# Shaping a minibinder against a nitrate reductase chaperone

The surface that the binder covers on its target, the nitrate reductase molybdenum cofactor assembly chaperone, is built from helices and neighbouring loops. Acidic side chains lie there among exposed leucines and valines. The 87-residue starting design meets this surface mainly with its second helix, helped by a loop and its third strand.

Target sequence: MIGKGSRMKHLDHYWHLAELFAYPTADFGETVQQVQTLLDERYPRAGAELRPFTEFVATASLVTLEELYLRTFDVQAVTTLDIGYVLFGDDYKRGKLLVHLNREHQEAGNDCGNELADHLPNVLRLLAKMGKADLRQELVEKIVAPALGKIIGEFDPHKLQQKNQVYQKHHKTLLEQPTGYGVIYRHPLLAVYRTLQEDFRIKEPPEVAPTTADFRQTVGSEMKLEADEP

Starting binder: GREATHRIASELIEFAEEQLAETDDWEIKMRAARSLRHLRFTRKYIENADRPDSPLRDVYIEGDDIVVVMNGSVMDVDIGFLLRLRQ

Predicted complex (target, then binder):
């Protein structure tokens, strides 16, 4: 018995892509290199996007990698990996997304760990295990790809410079600007986006400058039972 | 100081963990999870402050923030939500 498309499509590489955004440990360089090898073989365009990150990680100390992660995603961050927050903020729409994602994680047997259901690594692991192909396609089209596009947009050099200037004025101190920190994680984010484009036929370019208005319709379409909501 | 900040960060970590386990309010969950993430990193840097390769230069509380001063940067960790919720 051979089904077309969805039954022969193996998405386990999204489990490995999720590893790119884990908090770094001593073996992070090996993990990233394994993902690089996978992408070079199966998704050459995504592999090309990832290469600068892989090279940076190969020579960086663990302390440097930890600082880079924190300054990119967690504390006074360039952006966040909480894709529901990226689209909706702390709005009730994010709450509804979290309820839906929690159900899907439970059905897939996923453990979200210390993060909520819409944290990017958790969502990528969900894509690897979801059995509902139509729902998976809709999740990528309406949530993951639009959120990633907005996240990637935060690495624009002009926006990074503005964030640093506001920070320096707020603290009234002179700060050295870290060389390379502002752009390093753009590479694995683009690699994931290119992989999604190939697997799910996402045509939008990754560098669209997103607004919250652009993403409000996505939740409404996905949850048709909420027609006429404000 | 490091000792006072470590104590407060540890207390707020425990409180946030309780909220995540006990509440059905998604707004509280979302905000507690974000604060918990930042507080765990703050505690880690304080606990490792005496290592030769430590990037930590100073840490203190100012208003509703824990201020973490690192080599080349200053990070603000907002604790106001948890402080108000705990009241």
């Amino acid at each position: 018995m051979i089904g077309k498309g969805s039954r022969m499509k193996h998405l386990d590489h999204y489990w490995h892509l999720a590893e790119l955004f884990a908090y770094p440990t001593a073996d992070f360089g090996e993990t990233v290199q394994q993902v690089q090898t996978l992408l070079d073989e199966r998704y050459p365009r995504a592999g090309a996007e990832l290469r600068p990150f892989t090279e940076f990680v190969a020579t960086a100390s663990l302390v440097t990698l930890e600082e880079l992660y924190l300054r990119t995603f967690d504390v006074q961050a360039v952006t966040t990996l909480d894709i529901g927050y990226v689209l909706f903020g702390d709005d009730y729409k994010r709450g509804k997304l979290l309820v839906h994602l929690n159900r899907e994680h439970q059905e897939a047997g996923n453990d979200c760990g210390n993060e909520l259901a819409d944290h990017l690594p958790n969502v990528l692991r969900l894509l690897a295990k979801m059995g509902k192909a139509d729902l998976r396609q809709e999740l990528v089209e309406k949530i993951v790809a639009p959120a990633l596009g907005k996240i990637i947009g935060e690495f624009d050099p002009h926006k990074l410079q503005q964030k640093n200037q506001v920070y320096q004025k707020h603290h009234k101190t002179l700060l050295e600007q870290p060389t390379g920190y502002g752009v390093i994680y753009r590479h694995p984010l683009l690699a994931v986006y290119r992989t999604l484009q190939e697997d799910f036929r996402i045509k939008e370019p990754p560098e669209v400058a997103p607004t919250t208005a652009d993403f409000r319709q996505t939740v409404g379409s996905e949850m048709k039972l909420e027609a006429d909501e404000p | 100081g490091r000792e006072a900040t470590h104590r407060i960060a540890s207390e707020l970590i425990e409180f946030a963990e309780e909220q995540l386990a006990e509440t059905d309010d998604w707004e509280i969950k979302m905000r507690a999870a974000r604060s918990l993430r930042h507080l765990r990193f703050t505690r880690k840097y304080i606990e490792n402050a005496d290592r030769p390769d430590s990037p930590l230069r100073d840490v203190y509380i100012e208003g509703d923030d824990i201020v973490v001063v690192m080599n080349g940067s200053v990070m603000d960790v907002d604790i106001g939500f948890l402080l108000r919720l705990r009241q």

Every structure and every effect on binding described here is a computed estimate, plausible perhaps, but not measured. Each round makes its mutations in the running best binder and is judged against it.

## Round 1: W26K and D76N

With W26K and D76N together, predicted binding is stronger. In helix 2, Trp26 lay against the target's Leu98 and Val99, whereas Lys26 hydrogen bonds to its Asn102. In strand 3, Asp76 bonded to target Gln76; Asn76 holds that residue through a backbone hydrogen bond and also bonds to Tyr167 and His171 of the target.

The binder shifts, its Met30 losing some packing and its Arg34 gaining a salt bridge to target Glu115. Neither mutation can be credited alone, and both enter the running best.

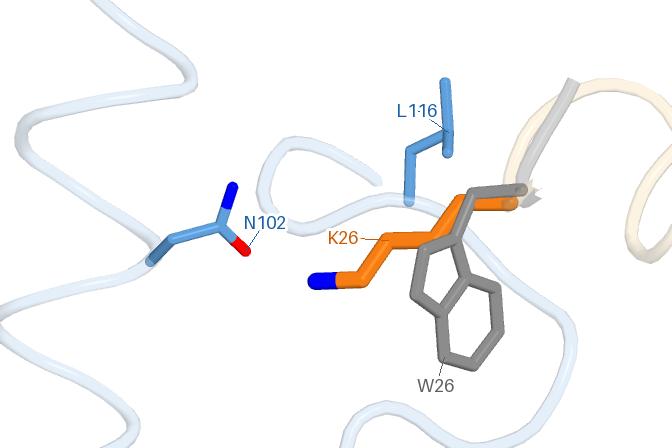
W26K near target Asn102 and Leu116, with the old binder overlaid on the new pose, the old side chain gray, the new one orange and target residues blue. Here and below, any dashes link polar atoms that lie close in one sampled model; some don't hold up in repeat predictions, and the text doesn't count them.

## Round 2: H38N and N76D

Pairing H38N with N76D weakens predicted binding. His38, in helix 2, rested on the target's Leu70, Asp74 and Val75. In a shifted pose, Asn38 instead meets target Leu116 and bonds to the backbone of nearby Asn114, while binder Asp76 has no stable partner. Both positions leave their former sites, and the pair is dropped.

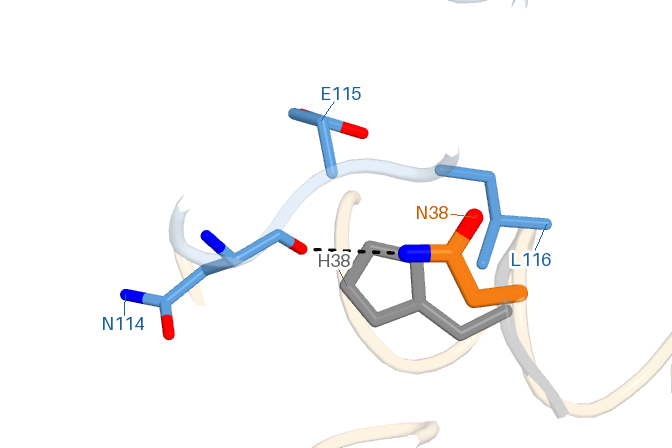
H38N with target Asn114, Glu115 and Leu116, the old binder overlaid on the new pose.

## Round 3: R34K and K44L

R34K and K44L, both in helix 2, make predicted binding far weaker. Arg34 formed salt bridges with target Asp82 and Glu115, but Lys34 only grazes target Asp74 as the binder moves. Leu44 contacts the target's Val63 and Glu66 without the salt bridge that Lys44 made to the latter. The lost charge pairs are the likely cause, though their shares cannot be separated.

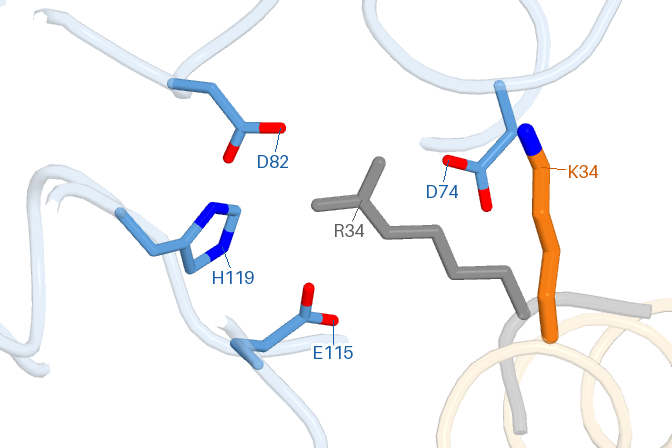
R34K with target Asp74, Asp82, Glu115 and His119.

## Round 4: E27V and R37Q

After E27V and R37Q, predicted binding is much weaker, and the binder cannot be placed reliably. Of these helix 2 residues, Glu27 only brushed target Leu116, while Arg37 lay against the target's Tyr23 and paired with its Asp74 and Glu115. Neutral glutamine cannot form salt bridges, making R37Q the likelier, though unproven, cause.

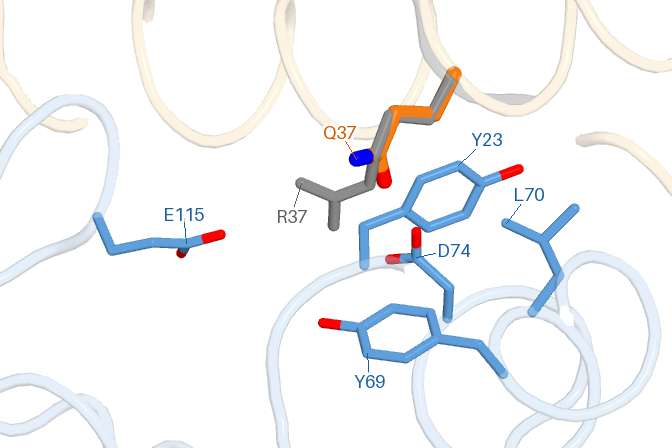
R37Q overlaid on the earlier pose, with target Tyr23, Tyr69, Leu70, Asp74 and Glu115.

## Round 5: F41M and V74F

The combination of F41M and V74F gives weaker predicted binding. Phe41 in helix 2 covered the target's Val63, Glu66, Glu67 and Leu70; Met41 reaches only Glu66 and Leu70. In strand 3, position 74 trades target Leu175 for contact with the target's Gln76 and a backbone hydrogen bond to its Arg71. A broad ring at 41 may suit the target helix better, but the second mutation and a shift in pose leave this open.

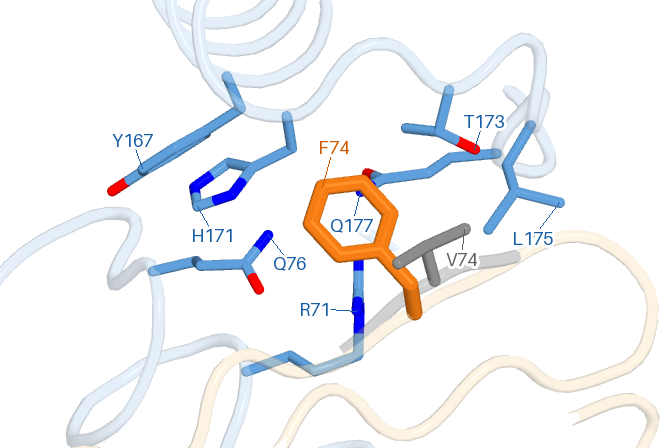
V74F with target Arg71, Gln76, Tyr167, His171, Thr173, Leu175 and Gln177.

## Round 6: K44H

K44H alone leaves predicted binding far weaker, with no dependable pose. Histidine is shorter than lysine and mostly uncharged at neutral pH, so it probably cannot sustain the salt bridge to target Glu66. This fits round 3, where leucine also removed that charge.

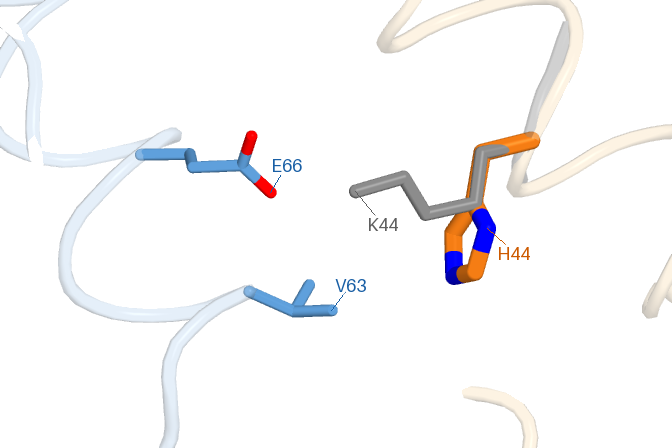
K44H superimposed on the earlier pose, beside target Val63 and Glu66.

## Round 7: N76K

Under N76K, predicted binding is weaker. Asn76 bonded to the target's Gln76, Tyr167 and His171, while Lys76 finds no lasting contact. The binder moves, bringing its Phe41 to target Asp90 and its Met75 to target Leu116. A long, positive side chain seems poorly matched to the polar site that asparagine occupied.

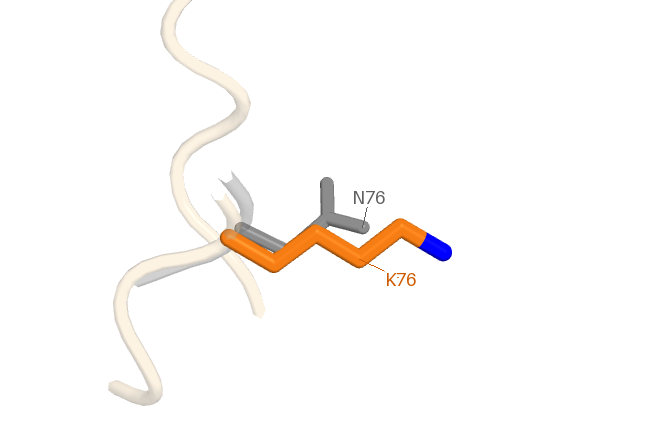
N76K with the old binder overlaid on the new pose and no target residue near enough to draw.

## Round 8: H38N

H38N, now by itself, weakens predicted binding. As in round 2, the binder shifts and position 38 leaves the target's Leu70, Asp74 and Val75 for its Asn114 backbone and Leu116. Asparagine may be too short to hold the original site. The loss in round 2 therefore need not have come from N76D.

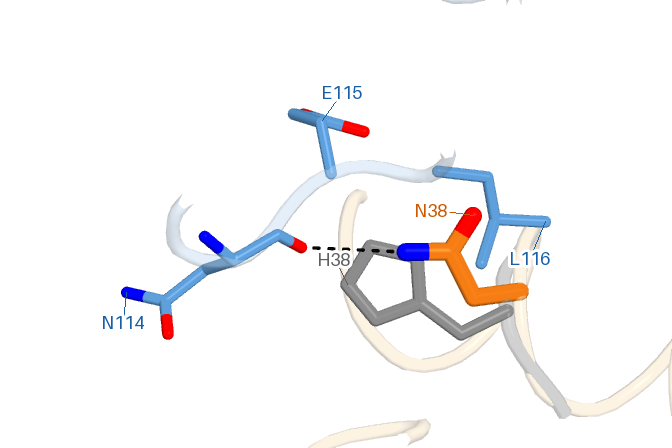
H38N beside target Asn114, Glu115 and Leu116, with the old binder superimposed on the new pose.

## Round 9: A33G

A33G strengthens predicted binding. Ala33 in helix 2 pressed against target Asn114, which Gly33 hardly reaches. The pose adjusts, and binder Met30 gains a backbone-to-backbone hydrogen bond with Asn114. The binder's Gly72 also makes a backbone hydrogen bond to target Gln177, and its Ser73 meets target Arg71.

Glycine usually costs a helix some stability, but here removing a methyl group may let the two backbones approach. Gly33 joins the running best.

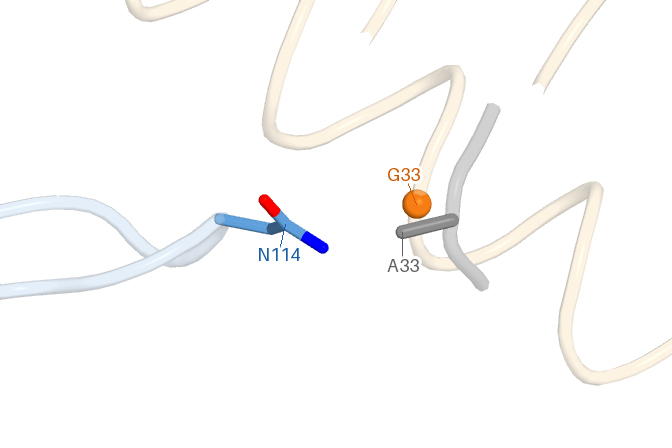
A33G next to target Asn114.

## Round 10: E27Y and R34Y

With E27Y and R34Y, predicted binding is far weaker, and no trustworthy pose emerges. Glu27 had only a marginal contact with target Leu116, whereas Arg34 paired with target Asp82 and Glu115. Putting a bulky, neutral ring among those acids plausibly does most of the damage, although it is not tested alone.

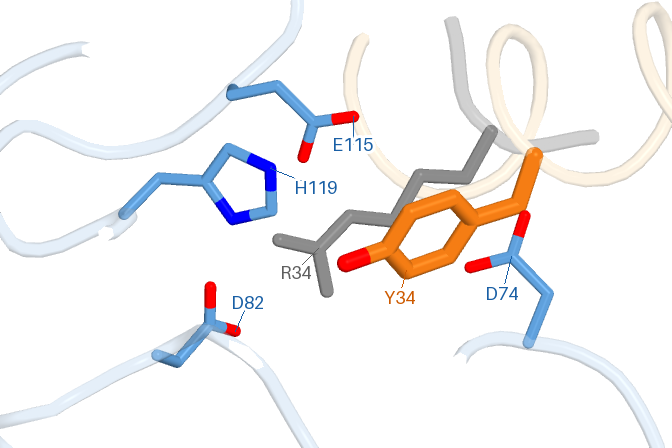
R34Y with target Asp74, Asp82, Glu115 and His119.

## Round 11: K26W and M75D

K26W and M75D greatly weaken predicted binding and leave the binder's placement uncertain. Lys26 had bonded to target Asn102, and Met75 in strand 3 had nestled against the target's Leu70, Arg71 and Val75. Burying aspartate's charge in that partly greasy patch would be costly. Since the starting design accommodated Trp26, suspicion falls mainly on M75D.

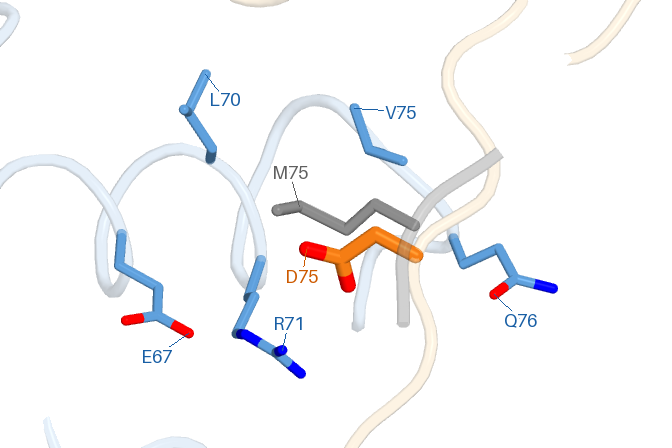
M75D with target Glu67, Leu70, Arg71, Val75 and Gln76.

## Round 12: G33L

G33L makes predicted binding much weaker. There is no reliable pose to inspect, but the series is informative: glycine does better than alanine, and leucine far worse than glycine. The simplest inference is that target Asn114 leaves little room for a side chain here.

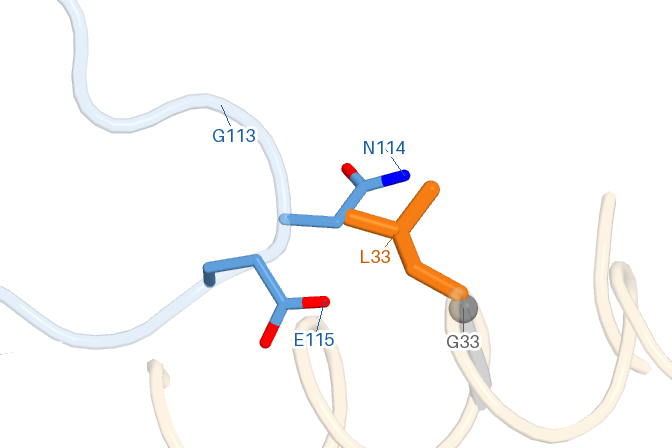
G33L overlaid on the earlier pose, with target Gly113, Asn114 and Glu115.

## Round 13: M30A and R34A

Trimming helix 2 with M30A and R34A gives far weaker predicted binding. Ala30 still touches target Leu116 but lacks the backbone bond to target Asn114, and Ala34 replaces the salt bridges to target Asp82 and Glu115 with no stable contact. Binder Phe41 and Met70 also lose hold of target Glu67. Every replacement of Arg34 so far has fared badly, though always alongside another mutation.

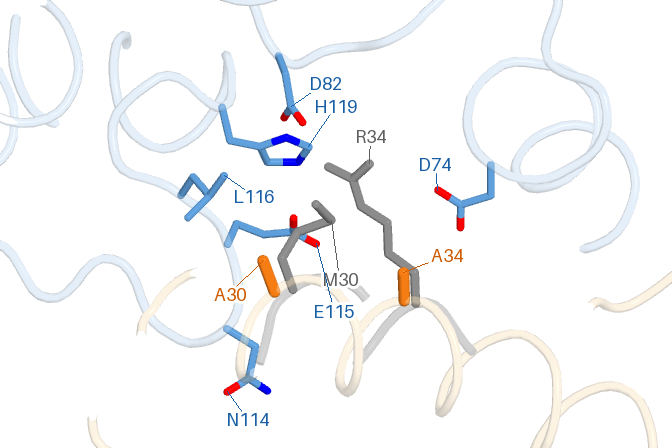
M30A and R34A with target Asp74, Asp82, Asn114, Glu115, Leu116 and His119.

## Round 14: K26Y and Y45L

K26Y and Y45L leave predicted binding about the same. Tyr26 exchanges the bond to target Asn102 for packing against target Leu116. Further along helix 2, Tyr45 had touched the target's Val63 and bonded to its Glu66, while Leu45 merely skims Val63. Binder Met30 loses its backbone bond, and binder Val74 gains one to target Arg71. Gains and losses may cancel, and neither mutation is kept.

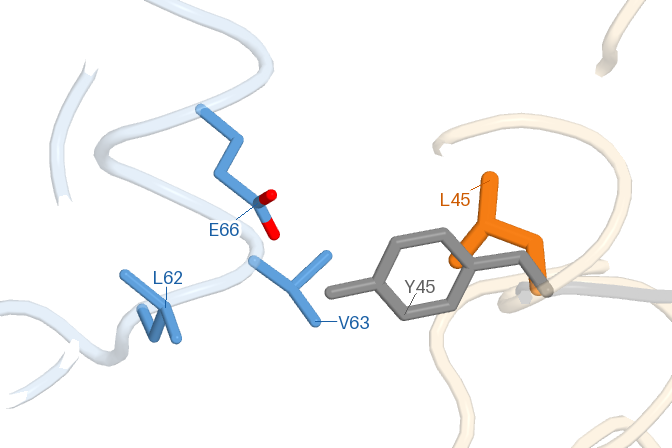
Y45L with target Leu62, Val63 and Glu66.

## Round 15: K26T and R34H

Once K26T and R34H are introduced, predicted binding is far weaker and the pose is unresolved. Lys26's bond to target Asn102 was lost without net harm in round 14, which points toward position 34. Histidine probably lacks the reach and steady charge to bridge target Asp82 and Glu115.

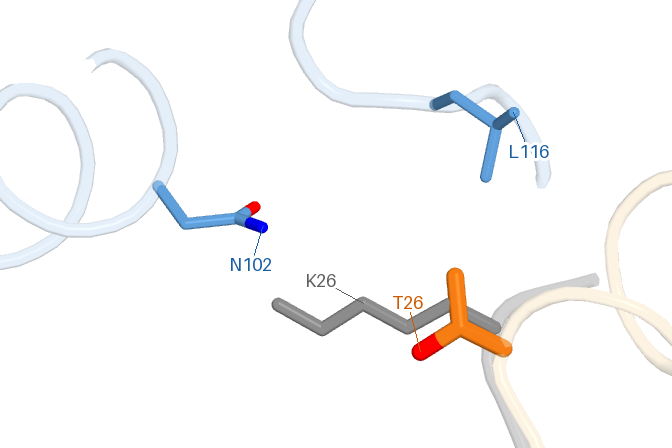
K26T superimposed on the earlier pose, near target Asn102 and Leu116.

## Round 16: K29R

With K29R, predicted binding is essentially unchanged. Lys29 in helix 2 lightly touched the target's Gly113 and Asn114, and Arg29 hydrogen bonds to Asn114. The new bond brings no evident benefit, perhaps because it only replaces bonds to water. The running best retains Lys29.

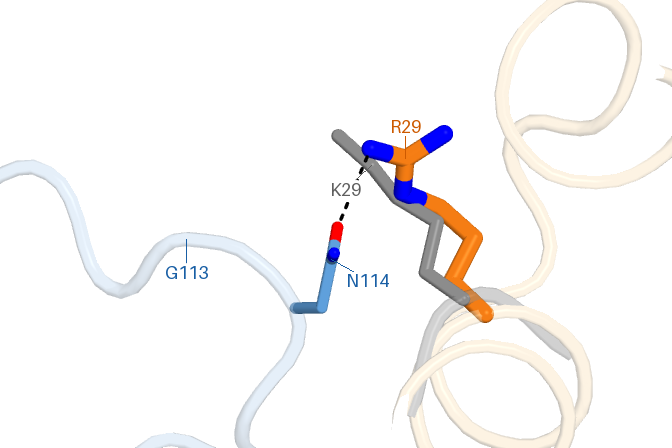
K29R beside target Gly113 and Asn114.

## Round 17: H38Q and N76D

H38Q together with N76D yields stronger predicted binding. Gln38 preserves histidine's hydrogen bond to target Asp74 and its packing on target Asp74 and Val75, perhaps because it reaches one carbon further than asparagine. Asp76 keeps the backbone bond to target Gln76, packs against it, and adds packing and a hydrogen bond with target His171.

Elsewhere, binder Arg37 gains a bond to target Tyr69, while the round 9 contacts of binder Gly72 and Ser73 disappear. The two mutations' contributions cannot be separated, and both are kept.

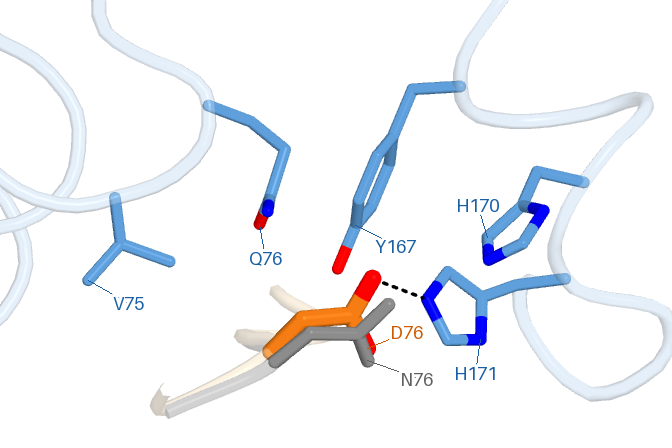
N76D with target Val75, Gln76, Tyr167, His170 and His171.

## What this target wants from a binder

The best design overall comes from round 17 and carries W26K, A33G and H38Q, with position 76 back at aspartate. Its predicted binding is far stronger than the starting design's, and its interface is modelled with confidence.

Final binder: GREATHRIASELIEFAEEQLAETDDKEIKMRAGRSLRQLRFTRKYIENADRPDSPLRDVYIEGDDIVVVMNGSVMDVDIGFLLRLRQ

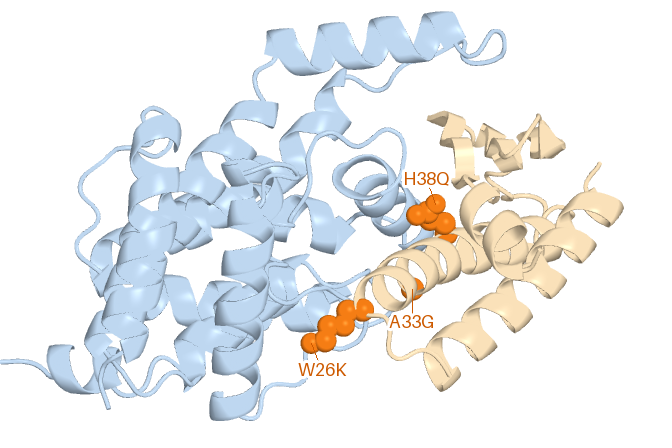
The final complex, with the target pale blue, the binder pale orange and side chains that differ from the start as orange spheres.

The predictions favor positive charges along helix 2, facing the target's acids: Arg34 for target Asp82 and Glu115, Arg37 for target Asp74 and Glu115, and Lys44 for target Glu66. Of these, only Lys44 was mutated in isolation.

They also favor nonpolar cover around target Leu70, supplied by the binder's aromatic Phe41 and flexible Met75. Glycine does best of the residues tried at binder position 33, apparently letting the Met30 backbone bond to target Asn114. Binder position 38 suits glutamine or histidine, which can bond to target Asp74, and position 76 suits a short polar residue, aspartate or asparagine, near target Gln76 and His171. Binder positions 26, 29 and 45 appear more tolerant.

The changes to avoid, by these predictions, are removing those key positive charges, adding bulk at 33, and placing asparagine at 38 or lysine at 76. On the less direct evidence of paired mutations, lysine at 34, methionine at 41 and aspartate at 75 are also disfavored.